# Stepwise changes to a minibinder against a DUF4166 domain-containing protein

The target was a DUF4166 domain-containing protein from Rhodospirillales.

Target sequence: MSLYRRVLGEKFETLPETLQVAHEFEGQRCLTGRVDVRCSETIIGKVLLRLLKLPRPGVDLTARILLQETGQGERWHREFGDDSFSSRVTPHRAKAGCIVETMGGVSAVVRLTAVPDGLQWNVESLSLLGLPLPHAIAPVTQAEERQIDGRYRFEVVITLPLLGLLISYRGWLQPDSLPAEQRIA

Starting binder sequence: DDELTEWERRFFASLGFSESEFSPDDPEFREFLRAFRAFRREPGGDSPSLLAFYAFAVAYARALRSR

Folding the sequences together gives this model.
């Protein structure tokens, strides 16, 4: 049973078809498409991005996302152009409808909310190296997955209080016609 | 001093910055570097954790906005 089906339960069936196809798989799923990436222009923002190992900016970059089943959830490996970054995603142990996404030292508790044309990510809390971030200094994340014109689209916008945009990326994906195992090896 | 130390050059290079991005003539870079050096002189600054660096980033941003 896929992660999204475990977390969303019956609400998984209300998702648009492209989102269901993307998240319904055995073992692994490879998605490919295109992405635009915008980043902070400030020196402090650029340093943060590099420390967090987040991608560099670009327009119409190739996008590849590998979702792999794990014993506790999924691993999501993203390749945007020549940059890659990975996270682990698990069901929240106590909050129904929530996942925990961990990337490096950052962890987010995210509520997944099914809406008519997709899925919204509502970040409920963030921690850094196991310490909760106060709301006043925590990044603000806007993230969604949508079906638009028959395509699976995604958008993530992360802003920092007082610094503005840290990173945003938006694009589209479709199931890859090539076996994902050959690309990972 | 306007020149990067050997440690600073290695640090920024390890993050993937090119040497052209470290122009000593850039006022933003000079201001950032001054603040970064002061942060590094604090306890634990030699090897700052991601949390410590994030706290520095917030403080730096607050200082810029208050001007």

All structures were computed models of the binder with its target, and all binding outcomes are predictions drawn from them rather than measurements.

## 1. V58I and R65I

With V58I and R65I, the predicted affinity appeared about the same as that of the parent, here the starting design. Both positions lie in the binder's third helix. I58 rested against target I137 as the valine had, and I65 took over the arginine's contact with target L162. Elsewhere, the backbone of binder G16 lost its hydrogen bond to target R50. Extra hydrophobic character at these positions reached no new partners, and neither change was kept.

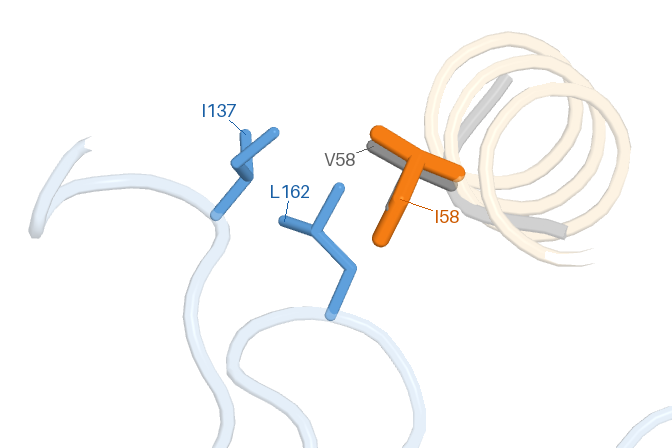
V58I near target I137 and L162, with the old side chain in gray, the new one in orange and target residues in blue. Each close-up shows one of several predicted models, with close polar atoms joined by dashes; the text follows the consensus of the predictions, so the two can differ.

## 2. S49D

Once S49D was made, the modeled interaction was strengthened. The serine, in the loop just before the third helix, had only grazed target L129, whereas the aspartate settled against it. Binder Y54 meanwhile stopped packing against target I137. A carboxylate is not an obvious partner for leucine, so the contacts explain the gain only in part. Aspartate can stabilize the start of a helix, which may have contributed. This variant became the parent.

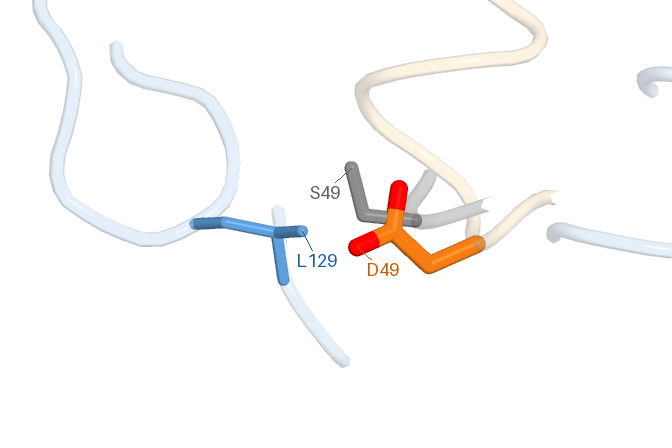
S49D beside target L129.

## 3. F29M and F53H

According to the model, F29M with F53H probably impaired recognition of the target severely. In the parent, F29 of the second helix touched target I43, and F53 of the third lay among target I44, V47, L48 and L51. The variant could not be placed reliably on the target. A polar histidine would plausibly suit that hydrophobic helical face poorly, although the two changes were not separated. The parent was retained.

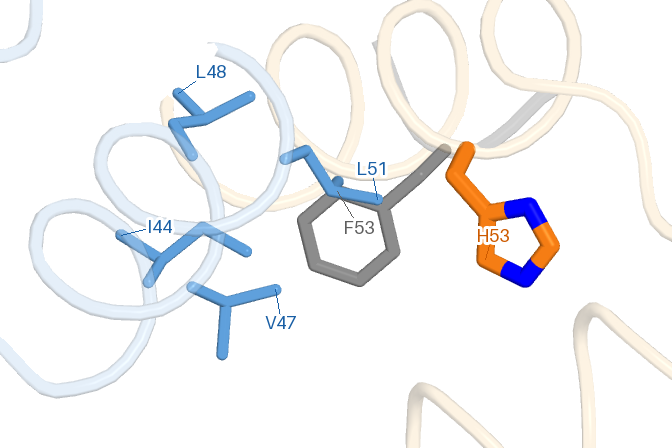
F53H with target I44, V47, L48 and L51.

## 4. Y60R and A63E

The variant carrying Y60R and A63E appeared to have a higher predicted affinity than the parent. In the third helix, R60 lay against target I44 as the tyrosine had, presumably through the aliphatic part of its side chain. Position 63 made no lasting contact with the target before or after, and binder F56 and A57 lost their contacts with target I44.

These contacts do not account for the gain. R60 and E63 are about a helical turn apart and might have steadied the helix through opposite charges, but neither was tested alone. Both were carried forward.

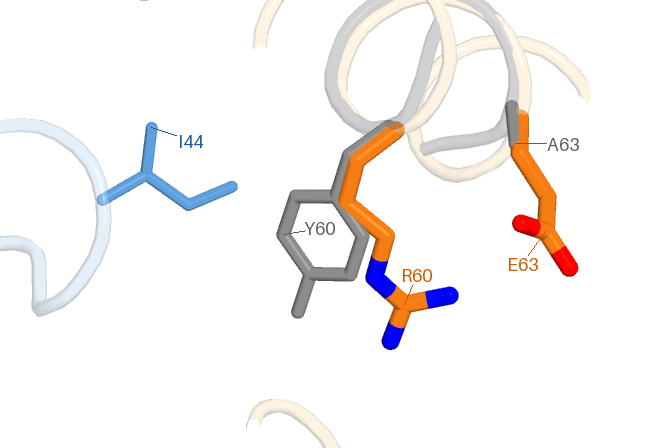
Y60R and A63E, shown with target I44.

## 5. L15I and F17H

After L15I and F17H were introduced, the predicted interaction was weakened. L15, in the binder's first helix, had lain against target R50 and L51 and formed a backbone hydrogen bond to R50. I15 touched target V47 and R50 instead, without that bond. In the following loop, F17 had covered target K46, V47 and R50, whereas H17 hydrogen-bonded to R50 and touched both R50 and R56.

Binder F22 took up contacts with target K46, V47 and R50, while binder G16 lost its backbone bond to R50. The rearranged loop seems to have been a poorer substitute for the original arrangement, and the pair was discarded.

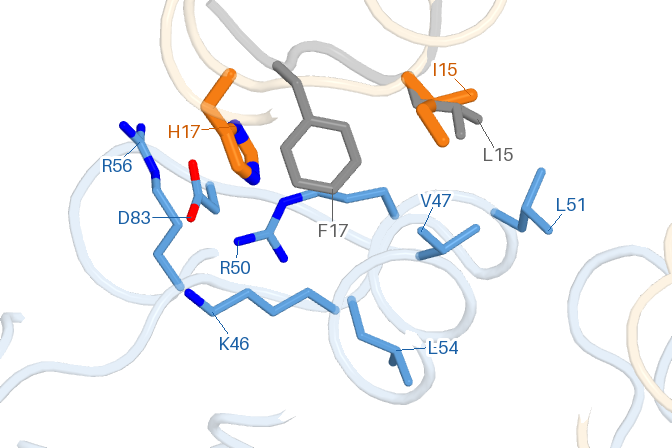
F17H and L15I among target K46, V47, R50, L51 and R56.

## 6. F32K

In the model, F32K probably impaired recognition to a large degree. The phenylalanine had extended from the second helix onto target I43 and I44, and with lysine in its place no dependable bound arrangement emerged. As this was the only change, the loss could be assigned to position 32. A flexible, charged side chain likely could not replace a flat nonpolar ring against isoleucines. The parent was unchanged.

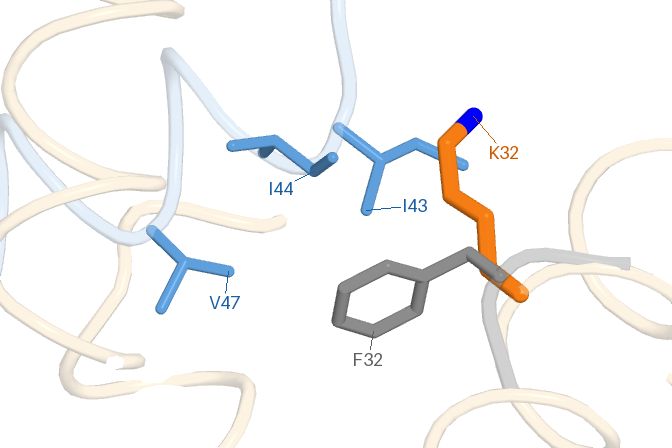
F32K laid onto the parent's pose, with target I43, I44 and V47.

## 7. F32L and L50V

With F32L and L50V, the predicted affinity appeared far below that of the parent. F32 had contacted target I43 and I44, while binder L50, at the start of the third helix, had contacted target L52 and L128. The model found no convincing complex for the variant. Both replacements were hydrophobic but smaller, suggesting that size or shape mattered at one or both sites. Neither was retained.

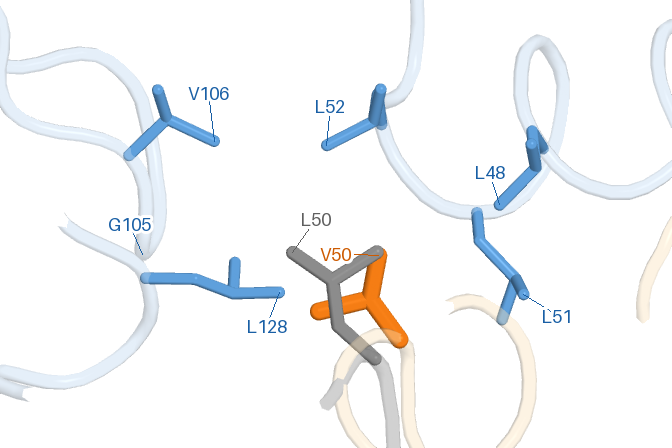
L50V near target L48, L51, L52, V106 and L128.

## 8. R65A

Once R65A was made, the modeled interaction remained about as strong as in the parent. Alanine, near the end of the third helix, still touched target L162. As in step 1, the arginine's length and charge seemed dispensable, presumably because the leucine offered only a nonpolar surface. The change was not adopted at this step.

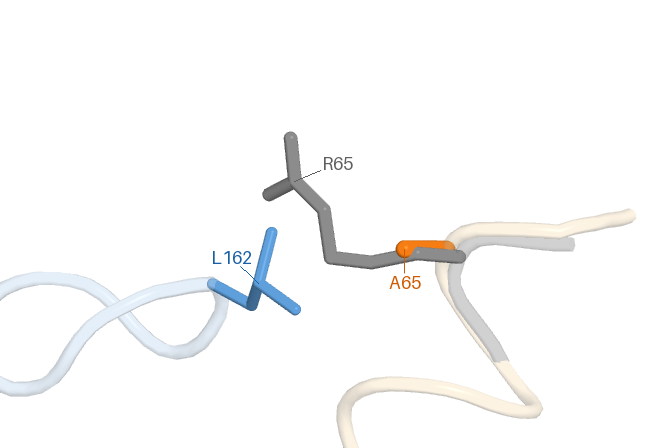
R65A beside target L162.

## 9. L15A

The model indicated that L15A probably impaired recognition greatly. Alanine still touched target R50, but both the contact with target L51 and the backbone hydrogen bond to R50 disappeared. Binder E28 also lost its hydrogen bond to the backbone of target I43. The leucine therefore seemed to supply hydrophobic packing and also to help seat the binder along the target helix. The parent was kept.

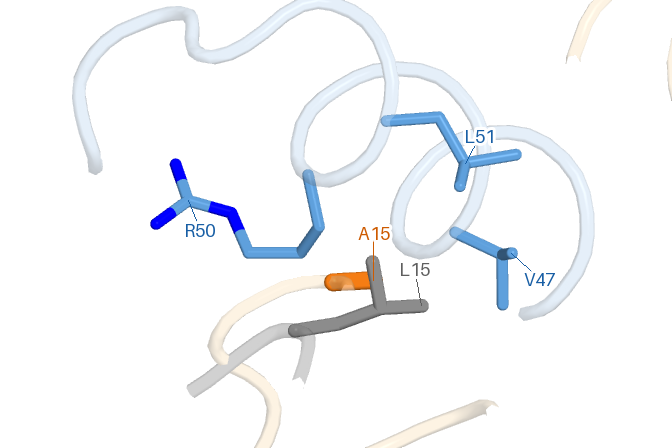
L15A with target V47, R50 and L51.

## 10. L15H and F32W

The L15H and F32W variant appeared to have a much lower predicted affinity than the parent. Its position on the target was too uncertain to show what became of the contacts of L15 with target R50 and L51, or of F32 with target I43 and I44. Histidine added polarity at the first site and tryptophan added bulk at the second. Either could have disturbed the fit, and both were dropped.

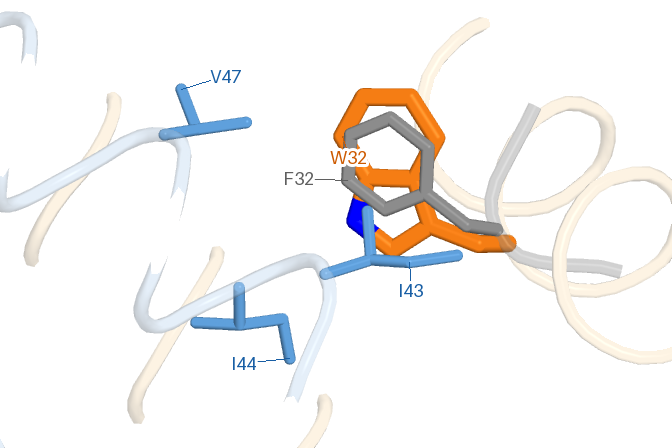
F32W near target I43, I44 and V47.

## 11. R62E

With R62E in place, the predicted interaction was essentially preserved. Glutamate in the third helix touched target L162 as the arginine had, although binder E28 lost its hydrogen bond to the backbone of target I43. Tolerance of a charge reversal suggested that this contact relied on the nonpolar stem common to both side chains. The parent retained R62.

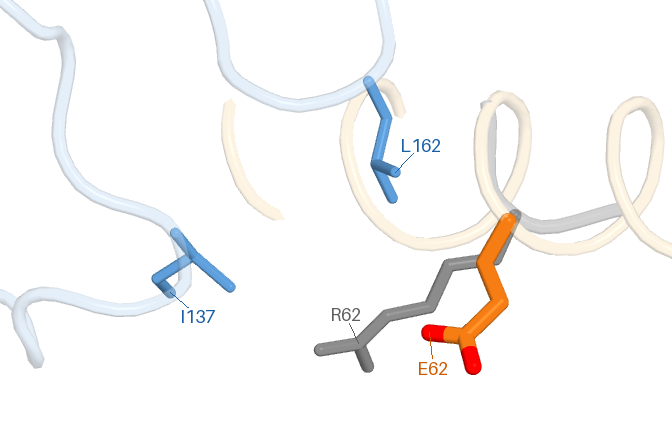
R62E with target I137 and L162.

## 12. F29V and R65A

According to the model, F29V with R65A probably enhanced recognition of the target. V29 maintained the contact with target I43, A65 maintained that with target L162, and binder F12 in the first helix gained a contact with target V47.

Because R65A alone had been neutral in the same parent, the improvement pointed to F29V, at least alongside A65. The smaller side chain may have let the first helix settle closer to the target. Both changes entered the new parent.

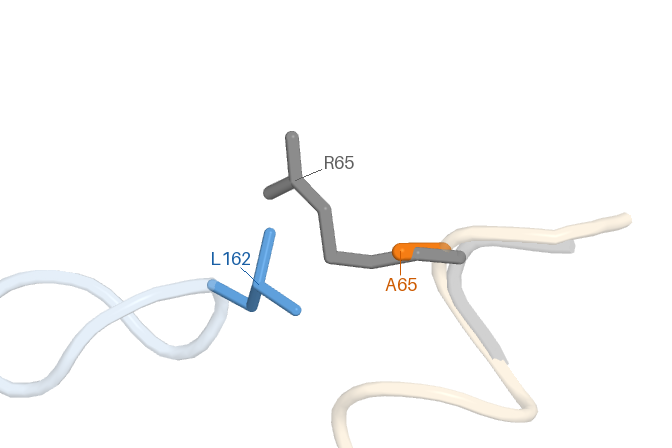
R65A next to target L162.

## 13. D1S and R60L

With D1S and R60L, the predicted affinity appeared lower than that of the parent. The binder's N-terminal residue had no persistent target contact in either form. L60 still lay against target I44, and binder E28 gained a contact with target T42, so the contacts did not explain the decline. Leucine would have removed any pairing between binder R60 and E63, but an effect of D1S could not be excluded. The variant was set aside.

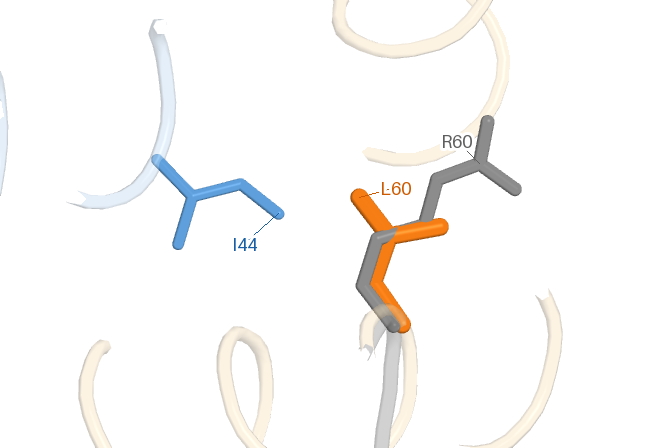
R60L beside target I44.

## 14. L15A and L50V

Once L15A and L50V were made, the modeled interaction was badly undermined. A15 touched only target L51, having lost both its packing and its backbone bond with target R50. V50 kept target L52 and L128 as partners and added L51 and L129. Binder F11 also reached target L51, and binder E21 formed a salt bridge with target R50.

These additions did not offset the loss. L15A had been very damaging by itself in step 9 and could have sufficed here, leaving the effect of L50V unresolved. Neither change was carried forward.

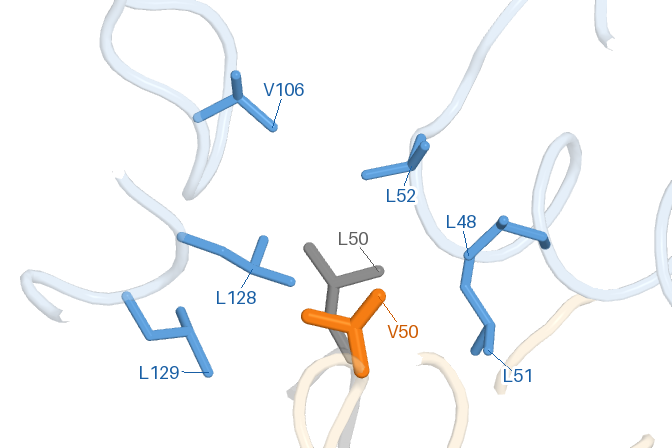
L50V among target L48, L51, L52, V106, L128 and L129.

## 15. L15E

In the model, L15E probably impaired recognition severely. The leucine had spanned target R50 and L51, whereas the glutamate variant yielded no trustworthy placement. Although an acidic residue might be expected to pair with R50, the site apparently called for nonpolar packing against L51 and the arginine's stem. The parent was retained.

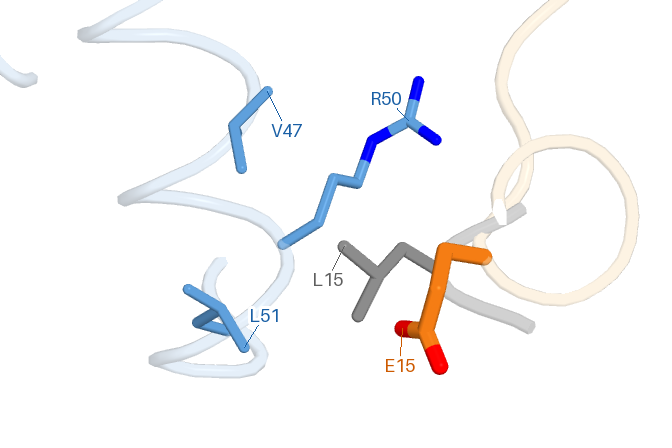
L15E laid onto the parent's pose, with target V47, R50 and L51.

## 16. F17W and E21M

The variant with F17W and E21M appeared to have a far lower predicted affinity than the parent. Both positions lie in the loop after the first helix, where F17 had rested on target K46, V47 and R50, and E21 had made no consistent target contact. No reliable complex was obtained. The larger indole may have crowded the site, or the loss of the glutamate may have altered the loop. Both changes were rejected.

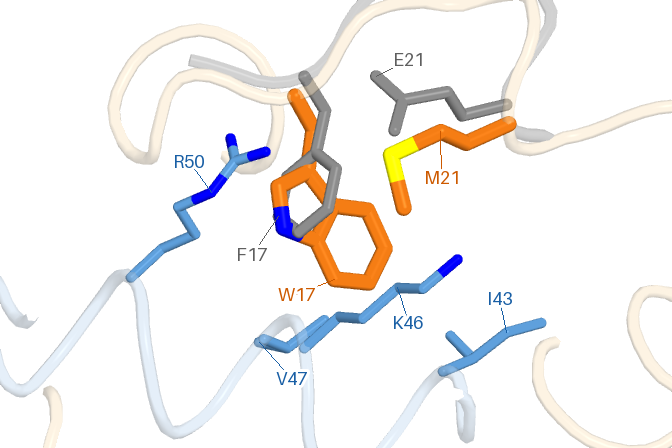
F17W and E21M laid onto the parent's pose, with target I43, K46, V47 and R50.

## 17. A13S and L15Q

After A13S and L15Q were made, the predicted interaction was weakened. Position 13 in the first helix did not steadily engage the target as either residue. Q15 kept contact with target L51 but lost the packing and backbone bond with target R50. Binder L50 gained a contact with target L51, while binder F53 lost one with target I44. The decline was consistent with a preference for leucine at position 15, although A13S was not tested separately. The parent stood.

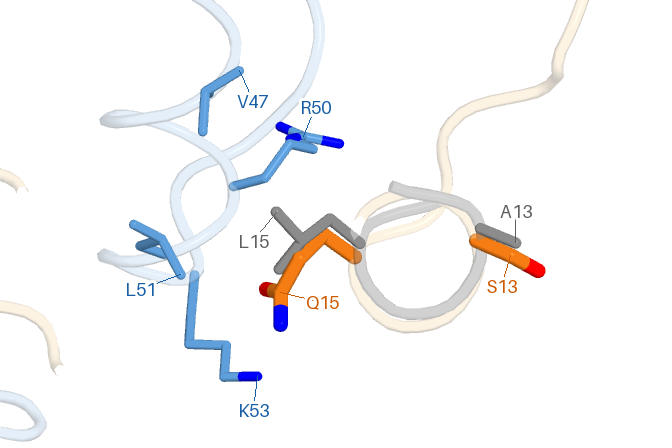
L15Q and A13S, shown with target V47, R50, L51 and K53.

## Final design and target preferences

The best design was the step 12 variant, carrying F29V, S49D, Y60R, A63E and R65A. It was predicted to bind far better than the starting design, and its interface was modeled with confidence.

Final binder sequence: DDELTEWERRFFASLGFSESEFSPDDPEVREFLRAFRAFRREPGGDSPDLLAFYAFAVARARELASR

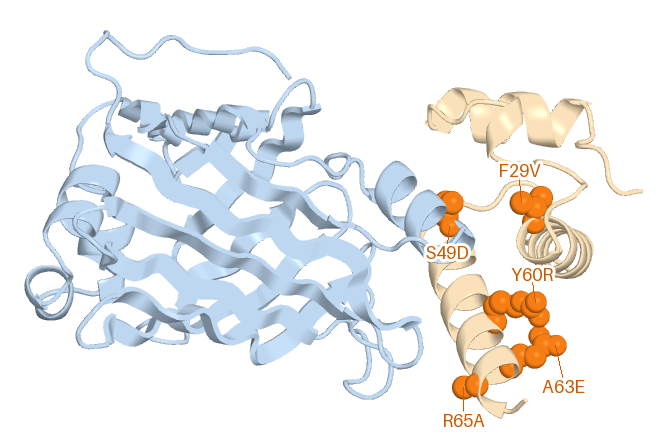
The final complex, with the target in pale blue, the binder in pale orange and side chains that differ from the start as orange spheres.

The predictions favored close-fitting nonpolar side chains along the target helix spanning I43 to L52. The clearest preferences were for leucine at binder position 15, against target R50 and L51, and phenylalanine at 32, against target I43 and I44. Binder F17, L50 and F53 also seemed worth keeping, although they were changed only in combinations. Target R50 was held by the backbone of binder L15 and G16, while binder L51 and Y54 covered the hydrophobic patch around target L128. Binder E28 and Y54 hydrogen-bonded to the backbones of target I43 and I137, respectively.

Around this core, the predictions favored a compact valine at binder position 29, aspartate at 49, and R60 together with E63. Positions 62 and 65, beside target L162, tolerated quite different side chains. They argued against shortening L15, placing a charge at 15 or 32, or assuming that additional contacts would make up for a lost hydrophobic anchor.